# Antibody variants against a halobacterial ArsR regulator

The target is an ArsR family transcriptional regulator from Halobacteria, or possibly one domain of it. The site spans two helical stretches and an adjoining loop, with both acidic and hydrophobic side chains.

Target sequence: MHQLDERILEHLADDGWASPGTMSRHFRFTASEDRIEERCEELRDAGLLAPIYRGASMYELTTLGYLYLAGELDADSLPRRTVG

The binder is an antibody Fv, made of heavy chain (HC) and light chain (LC) variable domains.

Starting design: VH: EVQLVESGGGLVQPGGSLRLSCAASGFIFKIINMNWVRQAPGKGLEWVGEIKNKRNSYTTHYAESVKGRFTISRDDSKNSLYLQMNSLKTEDTAVYYCARDNLGMYNDRLINLGLNPWGQGTTVTVSS VL: DIVMTQTPLSLSVTPGQPASISCKSSQSLVDSDGFNNLNWVLQKPGQSPQRLIYEASNRDSGVPDRFSGSGSGTDFTLKISRVEAEDVGVYYCMQYLSHPTFGQGTKLEIK

Predicted starting complex, target first:
């Protein structure tokens, strides 16, 4: 879990929906849009956020994402999706 | 580890005021609803009030015994919960605990599992 | 407010023997998902409250399996299969279907 990952999750908790583009322009982020997108894909694969609909560029927190922020999940126990 | 630590208790005269603090760590405080619970000497637990998270507009609710005299607030930037107690009475003498709403999951929805954890408490004595 | 009534209010138990605490609510604690919104909380002497049981029957991590919660609707029970010296304290049931309310507490002592 990178520090940027937790900032992304916290931002989604505040705003509900956001894209990597809107986050990269937000004053609380110094990372590029591409870097944020890379982290969003990793967080999606871990089940902590999801696109608001199939193919959307905007993400929202999942229930698991909220539980992580609530301190109910250990970063080491997070599910990881594997291609296959 | 999730922790809650109260502070600000002390001795105060009837009619006086006191402000309690609860410092939170180990979780993202701003998404969590918070509660105050008190326990008078030799007595049981009594809920004092709650404050909702930002998404629920920081709405507060109070027990009838304290309504109009106590105010709950929070500062999410400092991970802190507060209890402002005014017009204190001898009956307000108690140990004051902060406790958070505990979240769980059912069918991909957040559910409330009650209060967990509880803080260690801070003692308020209202006496002449 | 939902009124919570505990019995007995005091219990003195020989070590190794079972204990049972009853909690009754003035209205059903079952939520729209079918879960009972009841915590059991223990306050050991000189300590703050700690949750033992949520949803009437689920033990928190680290709570020994000699503690078990049961019941549904308005009638709930906490059982300790073999009481140990460390179990001394005051046990509260608490509903969280609405604003939390507590039973009067049951003081468990070793005789």
């Amino acid at each position: 879990m990178h520090q940027l990952d937790e900032r992304i999750l916290e931002h989604l908790a505040d705003d509900g929906w956001a894209s990597p583009g809107t986050m990269s322009r937000h004053f609380r982020f110094t990372a590029s849009e591409d870097r944020i997108e890379e982290r969003c894909e990793e967080l999606r694969d871990a089940g902590l956020l999801a696109p608001i609909y199939r193919g959307a560029s905007m993400y929202e927190l999942t229930t698991l994402g909220y539980l992580y922020l609530a301190g109910e999940l250990d970063a080491d126990s997070l599910p990881r999706r594997t291609v296959g | 580890e999730v922790q809650l630590v109260e502070s600000g208790g002390g001795l105060v005269q009837p009619g006086g005021s006191l402000r309690l603090s609860c410092a939170a760590s180990g979780f993202i405080f701003k998404i969590i609803n918070m509660n105050w619970v008190r326990q008078a000497p030799g007595k049981g637990l009594e809920w004092v009030g709650e404050i909702k998270n930002k998404r629920n507009s920081y709405t507060t609710h109070y027990a009838e015994s304290v309504k109009g005299r106590f105010t709950i607030s929070r500062d999410d930037s400092k991970n802190s919960l507060y209890l402002q107690m005014n017009s204190l009475k001898t009956e307000d003498t108690a140990v004051y605990y902060c406790a958070r709403d505990n979240l769980g999951m059912y069918n991909d929805r957040l559910i409330n599992l009650g209060l967990n954890p509880w803080g260690q408490g801070t003692t308020v004595t209202v006496s002449s | 407010d939902i009124v919570m009534t505990q019995t007995p209010l005091s219990l003195s138990v020989t070590p190794g023997q079972p204990a049972s605490i009853s909690c009754k609510s003035s209205q059903s604690l079952v939520d729209s998902d079918g879960f009972n919104n009841l915590n059991w909380v223990l306050q050991k002497p000189g300590q703050s409250p700690q949750r033992l049981i949520y949803e009437a029957s689920n033990r928190d991590s680290g709570v020994p399996d000699r503690f078990s919660g049961s019941g549904s609707g308005t009638d709930f029970t906490l059982k300790i299969s073999r009481v140990e010296a460390e179990d001394v304290g005051v046990y509260y049931c608490m509903q969280y279907l609405s604003h939390p309310t507590f039973g009067q507490g049951t003081k468990l002592e070793i005789k």

Numbering runs sequentially along each chain, not by an antibody scheme. Every structure and binding outcome here is computed rather than measured. Each trial mutates the reference, meaning the best design so far, and is compared with it.

## 1. HC p.Ile28Met and p.Leu110Tyr

HC Ile28 rests against target Glu10 and Leu69, sharing a backbone hydrogen bond with the latter, while HC Leu110 lies against target Thr63, Tyr66 and Leu67. Is this pair of mutations helpful, harmful or neutral?

Harmful, by prediction, so the starting design remains the reference. The variant cannot be placed reliably on the target, and neither mutation can be singled out.

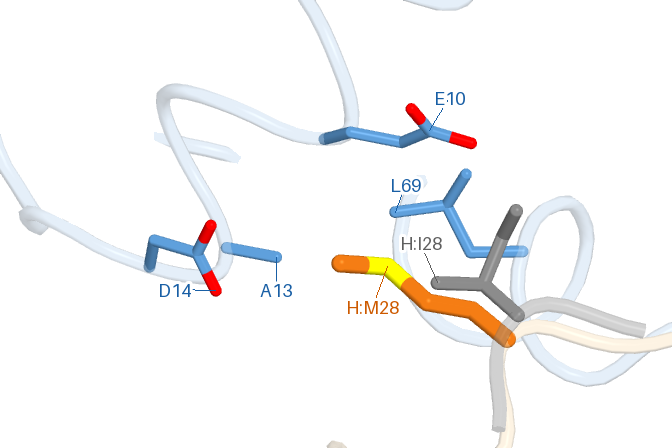
HC p.Ile28Met, with the old side chain gray, the new one orange, and target Glu10, Ala13, Asp14 and Leu69 blue. Dashes in these pictures mark polar contacts in a single prediction; a bond that most other predictions lack is treated as absent in the text.

## 2. HC p.Ile28Val

HC Ile28, in CDR-H1, touches target Glu10 and Leu69. What does shortening it to valine do to affinity?

It raises predicted affinity, and this variant becomes the reference. Valine keeps the same contacts, while HC Lys30 gains a hydrogen bond to the backbone of target Glu10. The benefit may come from a small adjustment of the loop.

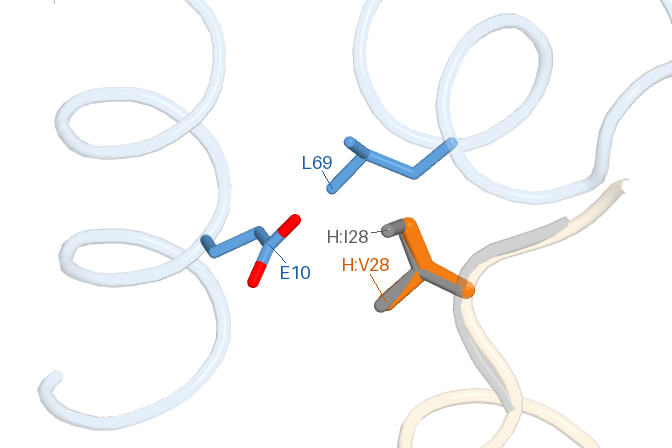
HC p.Ile28Val beside target Glu10 and Leu69.

## 3. HC p.Arg100Asn and p.Gly104Leu

In CDR-H3, HC Arg100 forms a salt bridge with target Glu72 and hydrogen-bonds to the backbone of target Ala70. HC Gly104 grazes target Leu67. Is binding lost with these mutations?

Yes, predicted binding declines sharply, and both are dropped. No dependable bound arrangement emerges. Asparagine lacks arginine's charge and reach, and leucine may crowd the loop, but this trial cannot separate the two.

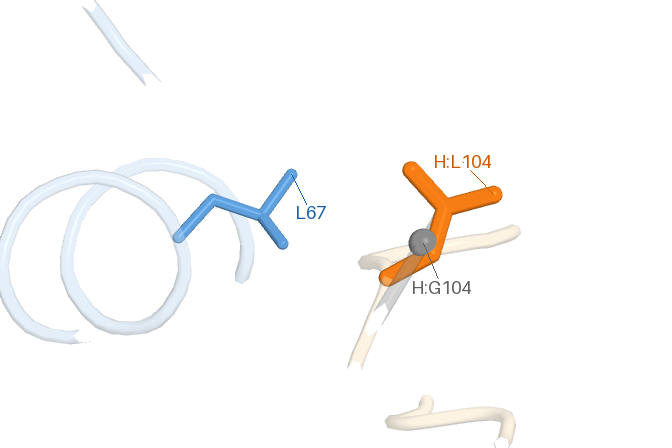
HC p.Gly104Leu near target Leu67, with the variant overlaid on the earlier design's pose.

## 4. HC p.Phe27His

HC Phe27, in CDR-H1, leans on target Ala70. Does the histidine variant outperform the reference at binding?

No, it is predicted to underperform, so phenylalanine stays. Histidine still meets Ala70, but its smaller, more polar ring is probably a poorer partner for alanine's methyl group.

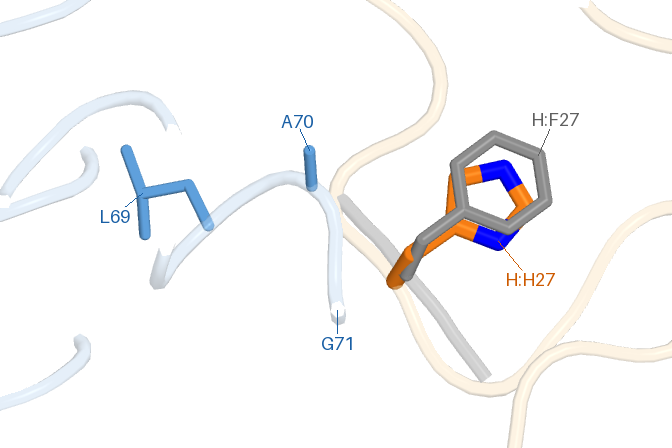
HC p.Phe27His with target Leu69, Ala70 and Gly71.

## 5. HC p.Phe27His and p.Lys30Gln

HC Phe27 contacts target Ala70. HC Lys30 lies along target Glu10 and Asp14, hydrogen-bonding to the former's backbone and forming a salt bridge with the latter. What happens to binding if both change?

Predicted binding gets much weaker, and the reference stands. The model finds no reliable placement. The drop exceeds that of p.Phe27His alone, suggesting a cost for removing the positive charge beside these acidic residues.

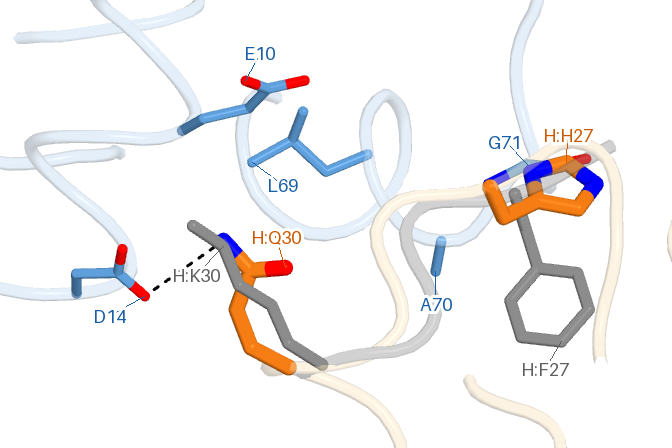
HC p.Phe27His and p.Lys30Gln with target Glu10, Asp14, Leu69, Ala70 and Gly71.

## 6. HC p.Asp108Glu

HC Asp108, in CDR-H3, hydrogen-bonds through its backbone to target Thr63. Does glutamate help, hurt or make no difference?

It is about neutral for predicted binding and is not carried forward. The bond persists, presumably because it does not depend on side-chain length.

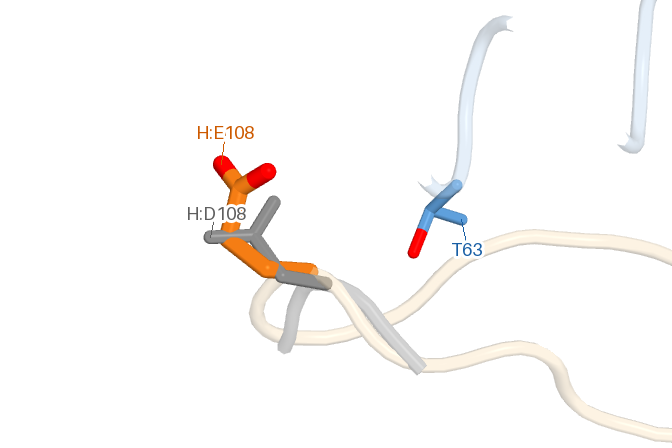
HC p.Asp108Glu beside target Thr63.

## 7. HC p.Phe27His and p.Lys30Asn

HC Phe27 sits against target Ala70, while HC Lys30 contacts target Glu10 and pairs its charge with Asp14. What do these mutations do to affinity?

They greatly reduce predicted affinity, and neither is kept. The modelled complex is too uncertain to show contacts. Asparagine is uncharged, like glutamine, which again points to the salt bridge as a likely added loss.

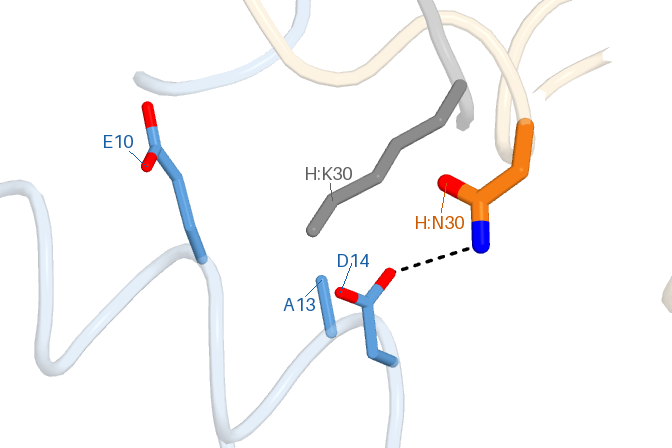
HC p.Lys30Asn with target Glu10, Ala13 and Asp14.

## 8. HC p.Asp101Pro

HC Asp101, in CDR-H3, has no consistent contact with the target. Is binding lost with proline here?

No, the prediction is a gain, and this variant becomes the reference. Proline only brushes target Glu72, but the backbone of HC Leu103 gains a hydrogen bond to that residue. Proline may steady a suitable loop shape, and removing a negative charge near Glu72 may also help.

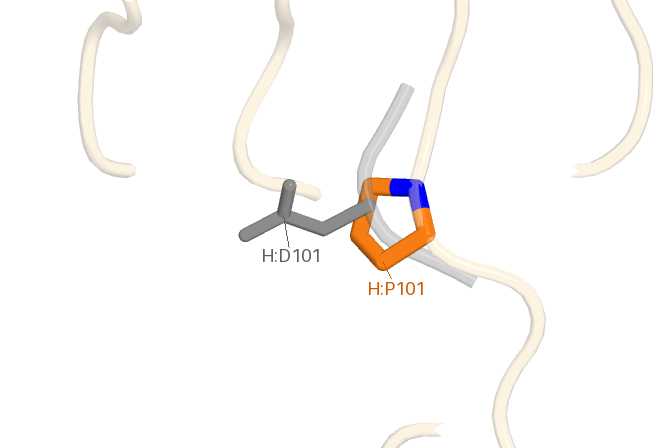
HC p.Asp101Pro, with no target residue near enough to be drawn.

## 9. HC p.Arg55Trp

HC Arg55, in CDR-H2, hydrogen-bonds to target Tyr66. Does the tryptophan variant bind better than the reference?

No, they are predicted to perform alike, and arginine stays. Tryptophan gives up the bond and only skims target Ala13 and Asp14, suggesting that this position contributes little.

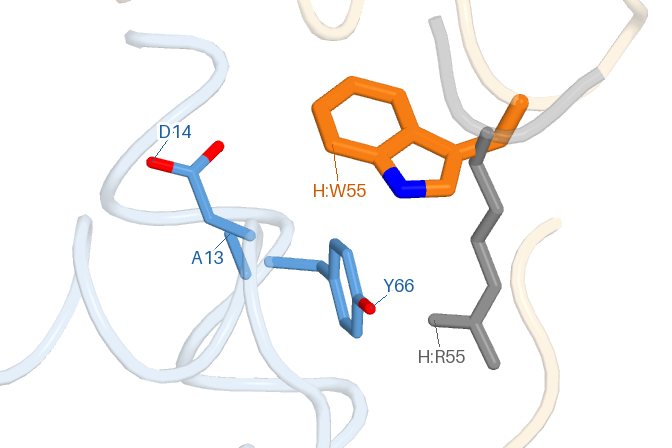
HC p.Arg55Trp with target Ala13, Asp14 and Tyr66.

## 10. HC p.Gly104Val

HC Gly104 lies just within reach of target Leu67. What happens to binding with valine in its place?

It gets far weaker in the prediction, so glycine remains. Valine touches Leu67 just as faintly, so contacts do not explain the drop. The loop may need a backbone shape that glycine adopts more easily, which would also fit the earlier leucine variant.

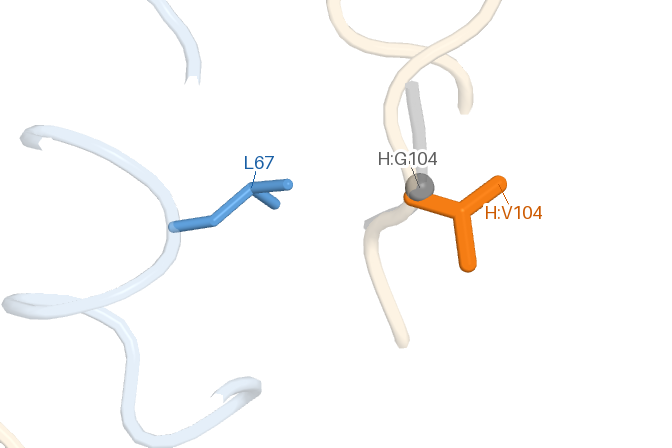
HC p.Gly104Val beside target Leu67.

## 11. HC p.Arg109Gly

HC Arg109, in CDR-H3, makes only glancing contact with target Thr63. Is glycine helpful, harmful or neutral?

Harmful to predicted binding, and it is set aside. The faint contact is unchanged and offers no explanation, though glycine could make this stretch too flexible.

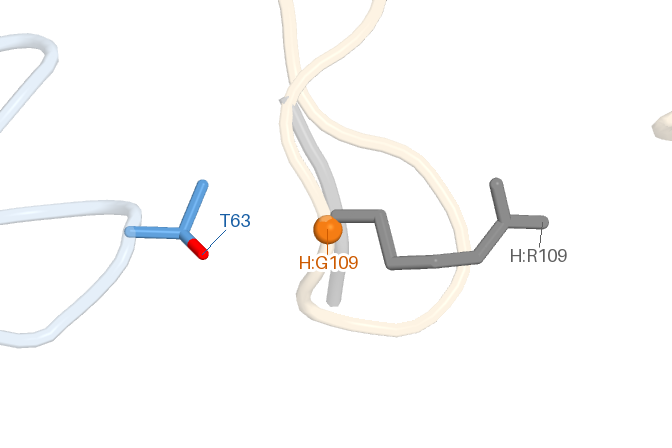
HC p.Arg109Gly near target Thr63.

## 12. HC p.Leu103Val

HC Leu103 rests on target Glu72 and hydrogen-bonds to it through its own backbone. What does valine do to affinity?

It reduces predicted affinity, and leucine is retained. Valine keeps both interactions and adds contact with target Leu67, so no lost contact accounts for this. Branching next to the backbone may suit the loop less well.

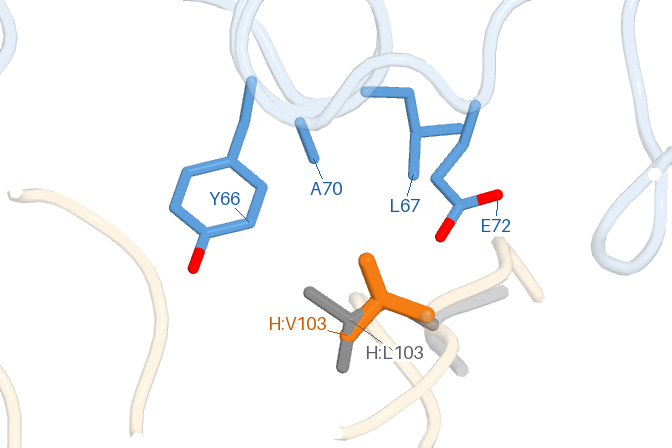
HC p.Leu103Val with target Tyr66, Leu67, Ala70 and Glu72.

## 13. HC p.Val28Leu and p.Ile31Tyr

In CDR-H1, HC Val28 touches target Glu10 and Leu69, and HC Ile31 lies against target Leu69 and Ala70. Is binding lost when both grow?

Yes, modelled binding falls steeply, and the reference holds. Leucine keeps valine's contacts. Tyrosine trades Ala70 for target Ala13 and hydrogen-bonds to target Asp14 and the Glu10 backbone. Meanwhile, HC Phe27 loses target Ala70, and HC Val2 loses target Gly71. The pair may shift the binder away from that patch, at a cost the new bonds cannot repay.

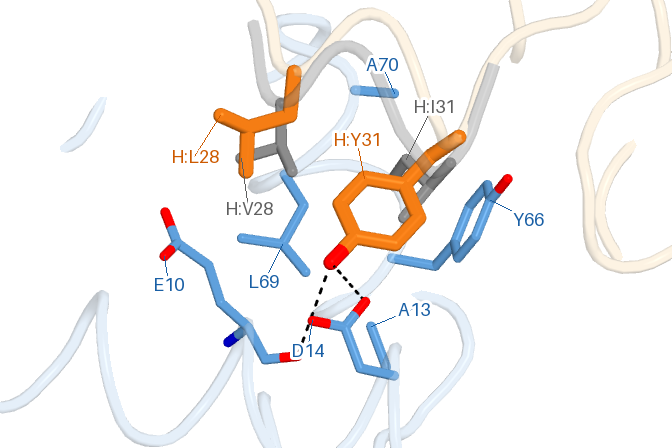
HC p.Val28Leu and p.Ile31Tyr with target Glu10, Ala13, Asp14, Tyr66, Leu69 and Ala70.

## 14. HC p.Met105Thr

HC Met105, in CDR-H3, lies against target Thr63. Does the threonine variant outperform the reference?

No, it is expected to bind less well and is dropped. Threonine contacts target Leu67 instead, and may be too short and polar to replace methionine's packing.

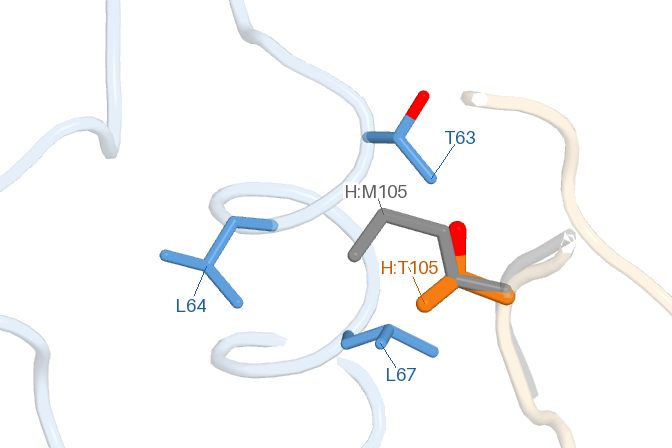
HC p.Met105Thr with target Thr63, Leu64 and Leu67.

## 15. HC p.Pro101Gln and p.Arg109Leu

HC Pro101 lightly touches target Glu72, as HC Arg109 does target Thr63. What happens to binding if both are replaced?

Computed binding weakens greatly, so neither mutation is kept. Leucine still grazes Thr63, glutamine makes no lasting contact, and HC Leu103 loses its backbone bond to Glu72. That bond arrives with proline in trial 8, which suggests a role in loop shape, although p.Arg109Leu may share the blame.

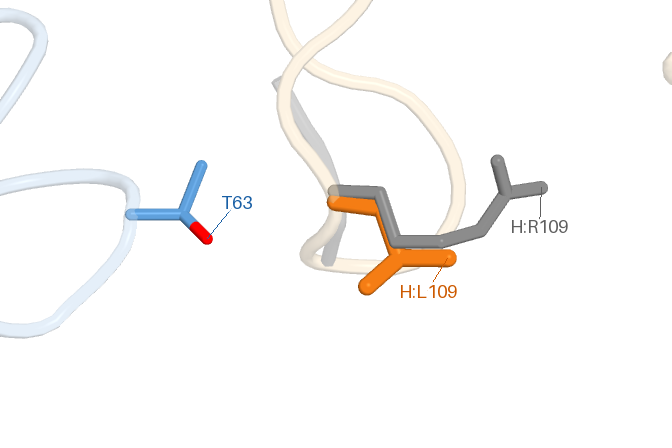
HC p.Arg109Leu near target Thr63.

## 16. HC p.Val28Tyr and LC p.His99Leu

HC Val28 contacts target Glu10 and Leu69, with a backbone bond to the latter. LC His99, in CDR-L3, has no regular target contact. Does this pair help, hurt or make no difference?

It helps predicted binding greatly, and both mutations enter the reference. Tyrosine keeps valine's interactions and adds packing and a hydrogen bond with target Asp14. Its long ring and hydroxyl plausibly suit a surface running from hydrophobic to acidic. LC Leu99 still makes no stable contact, but an indirect contribution cannot be excluded.

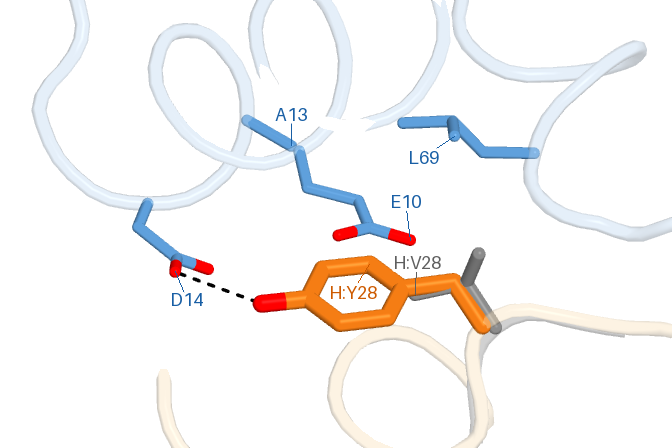
HC p.Val28Tyr with target Glu10, Ala13, Asp14 and Leu69.

## 17. HC p.Asn102Gln and p.Asp108Asn

HC Asn102 hydrogen-bonds to target Glu72, and the HC Asp108 backbone to target Thr63. What do these mutations do to affinity?

They leave predicted affinity roughly unchanged, and the reference stays. Both bonds survive, probably because glutamine offers the same amide group and position 108 binds through its backbone.

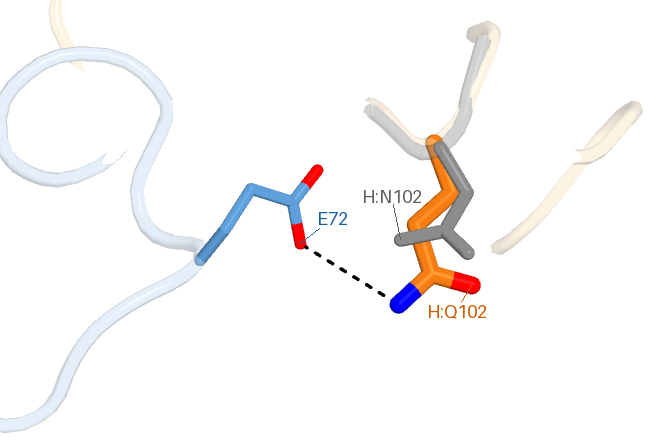
HC p.Asn102Gln beside target Glu72.

## The resulting design

The best design overall comes from trial 16 and is predicted to bind far better than the start, with a confidently modelled interface. It differs from the start by HC p.Ile28Tyr, HC p.Asp101Pro and LC p.His99Leu.

Final design: VH: EVQLVESGGGLVQPGGSLRLSCAASGFYFKIINMNWVRQAPGKGLEWVGEIKNKRNSYTTHYAESVKGRFTISRDDSKNSLYLQMNSLKTEDTAVYYCARPNLGMYNDRLINLGLNPWGQGTTVTVSS VL: DIVMTQTPLSLSVTPGQPASISCKSSQSLVDSDGFNNLNWVLQKPGQSPQRLIYEASNRDSGVPDRFSGSGSGTDFTLKISRVEAEDVGVYYCMQYLSLPTFGQGTKLEIK

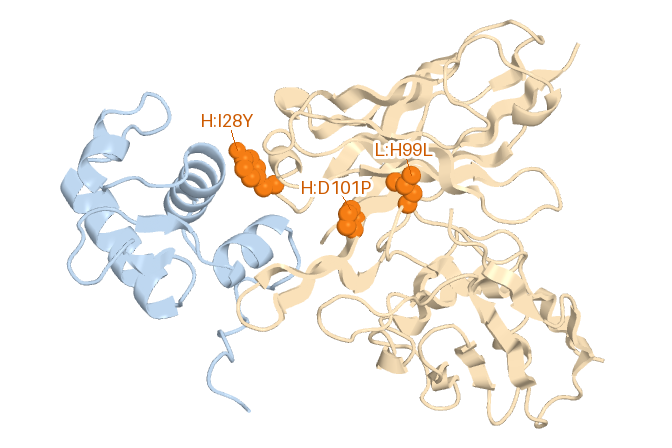
The whole final complex, with the target pale blue, the binder pale orange and side chains that differ from the start as orange spheres.

## What does this target want from a binder?

The predictions favor an interface carried by CDR-H1 and CDR-H3, with hydrophobic packing flanked by partners for the target's acids. In CDR-H1, that means nonpolar HC Phe27, Ile31 and Ile32 around target Ala70, and positive HC Lys30 at target Asp14. They also favor HC Tyr28 spanning target Leu69 and Asp14, although it is tested only alongside LC Leu99.

In CDR-H3, the favored design surrounds target Glu72 with the charge of HC Arg100, an amide at HC 102 and the backbone of HC Leu103. Long hydrophobic side chains at HC 105 and 110 cover the helix around target Thr63. HC Pro101 and Gly104 seem to matter for loop shape despite scant contact, while HC 55 and 108 tolerate the replacements tried.

The predictions argue against neutralizing HC Lys30, placing smaller polar residues at HC 27 or 105, adding bulk at HC 104, or shortening HC Leu103 to valine or HC Arg109 to glycine. They also disfavor gaining hydrogen bonds at the expense of packing around target Ala70 and Gly71.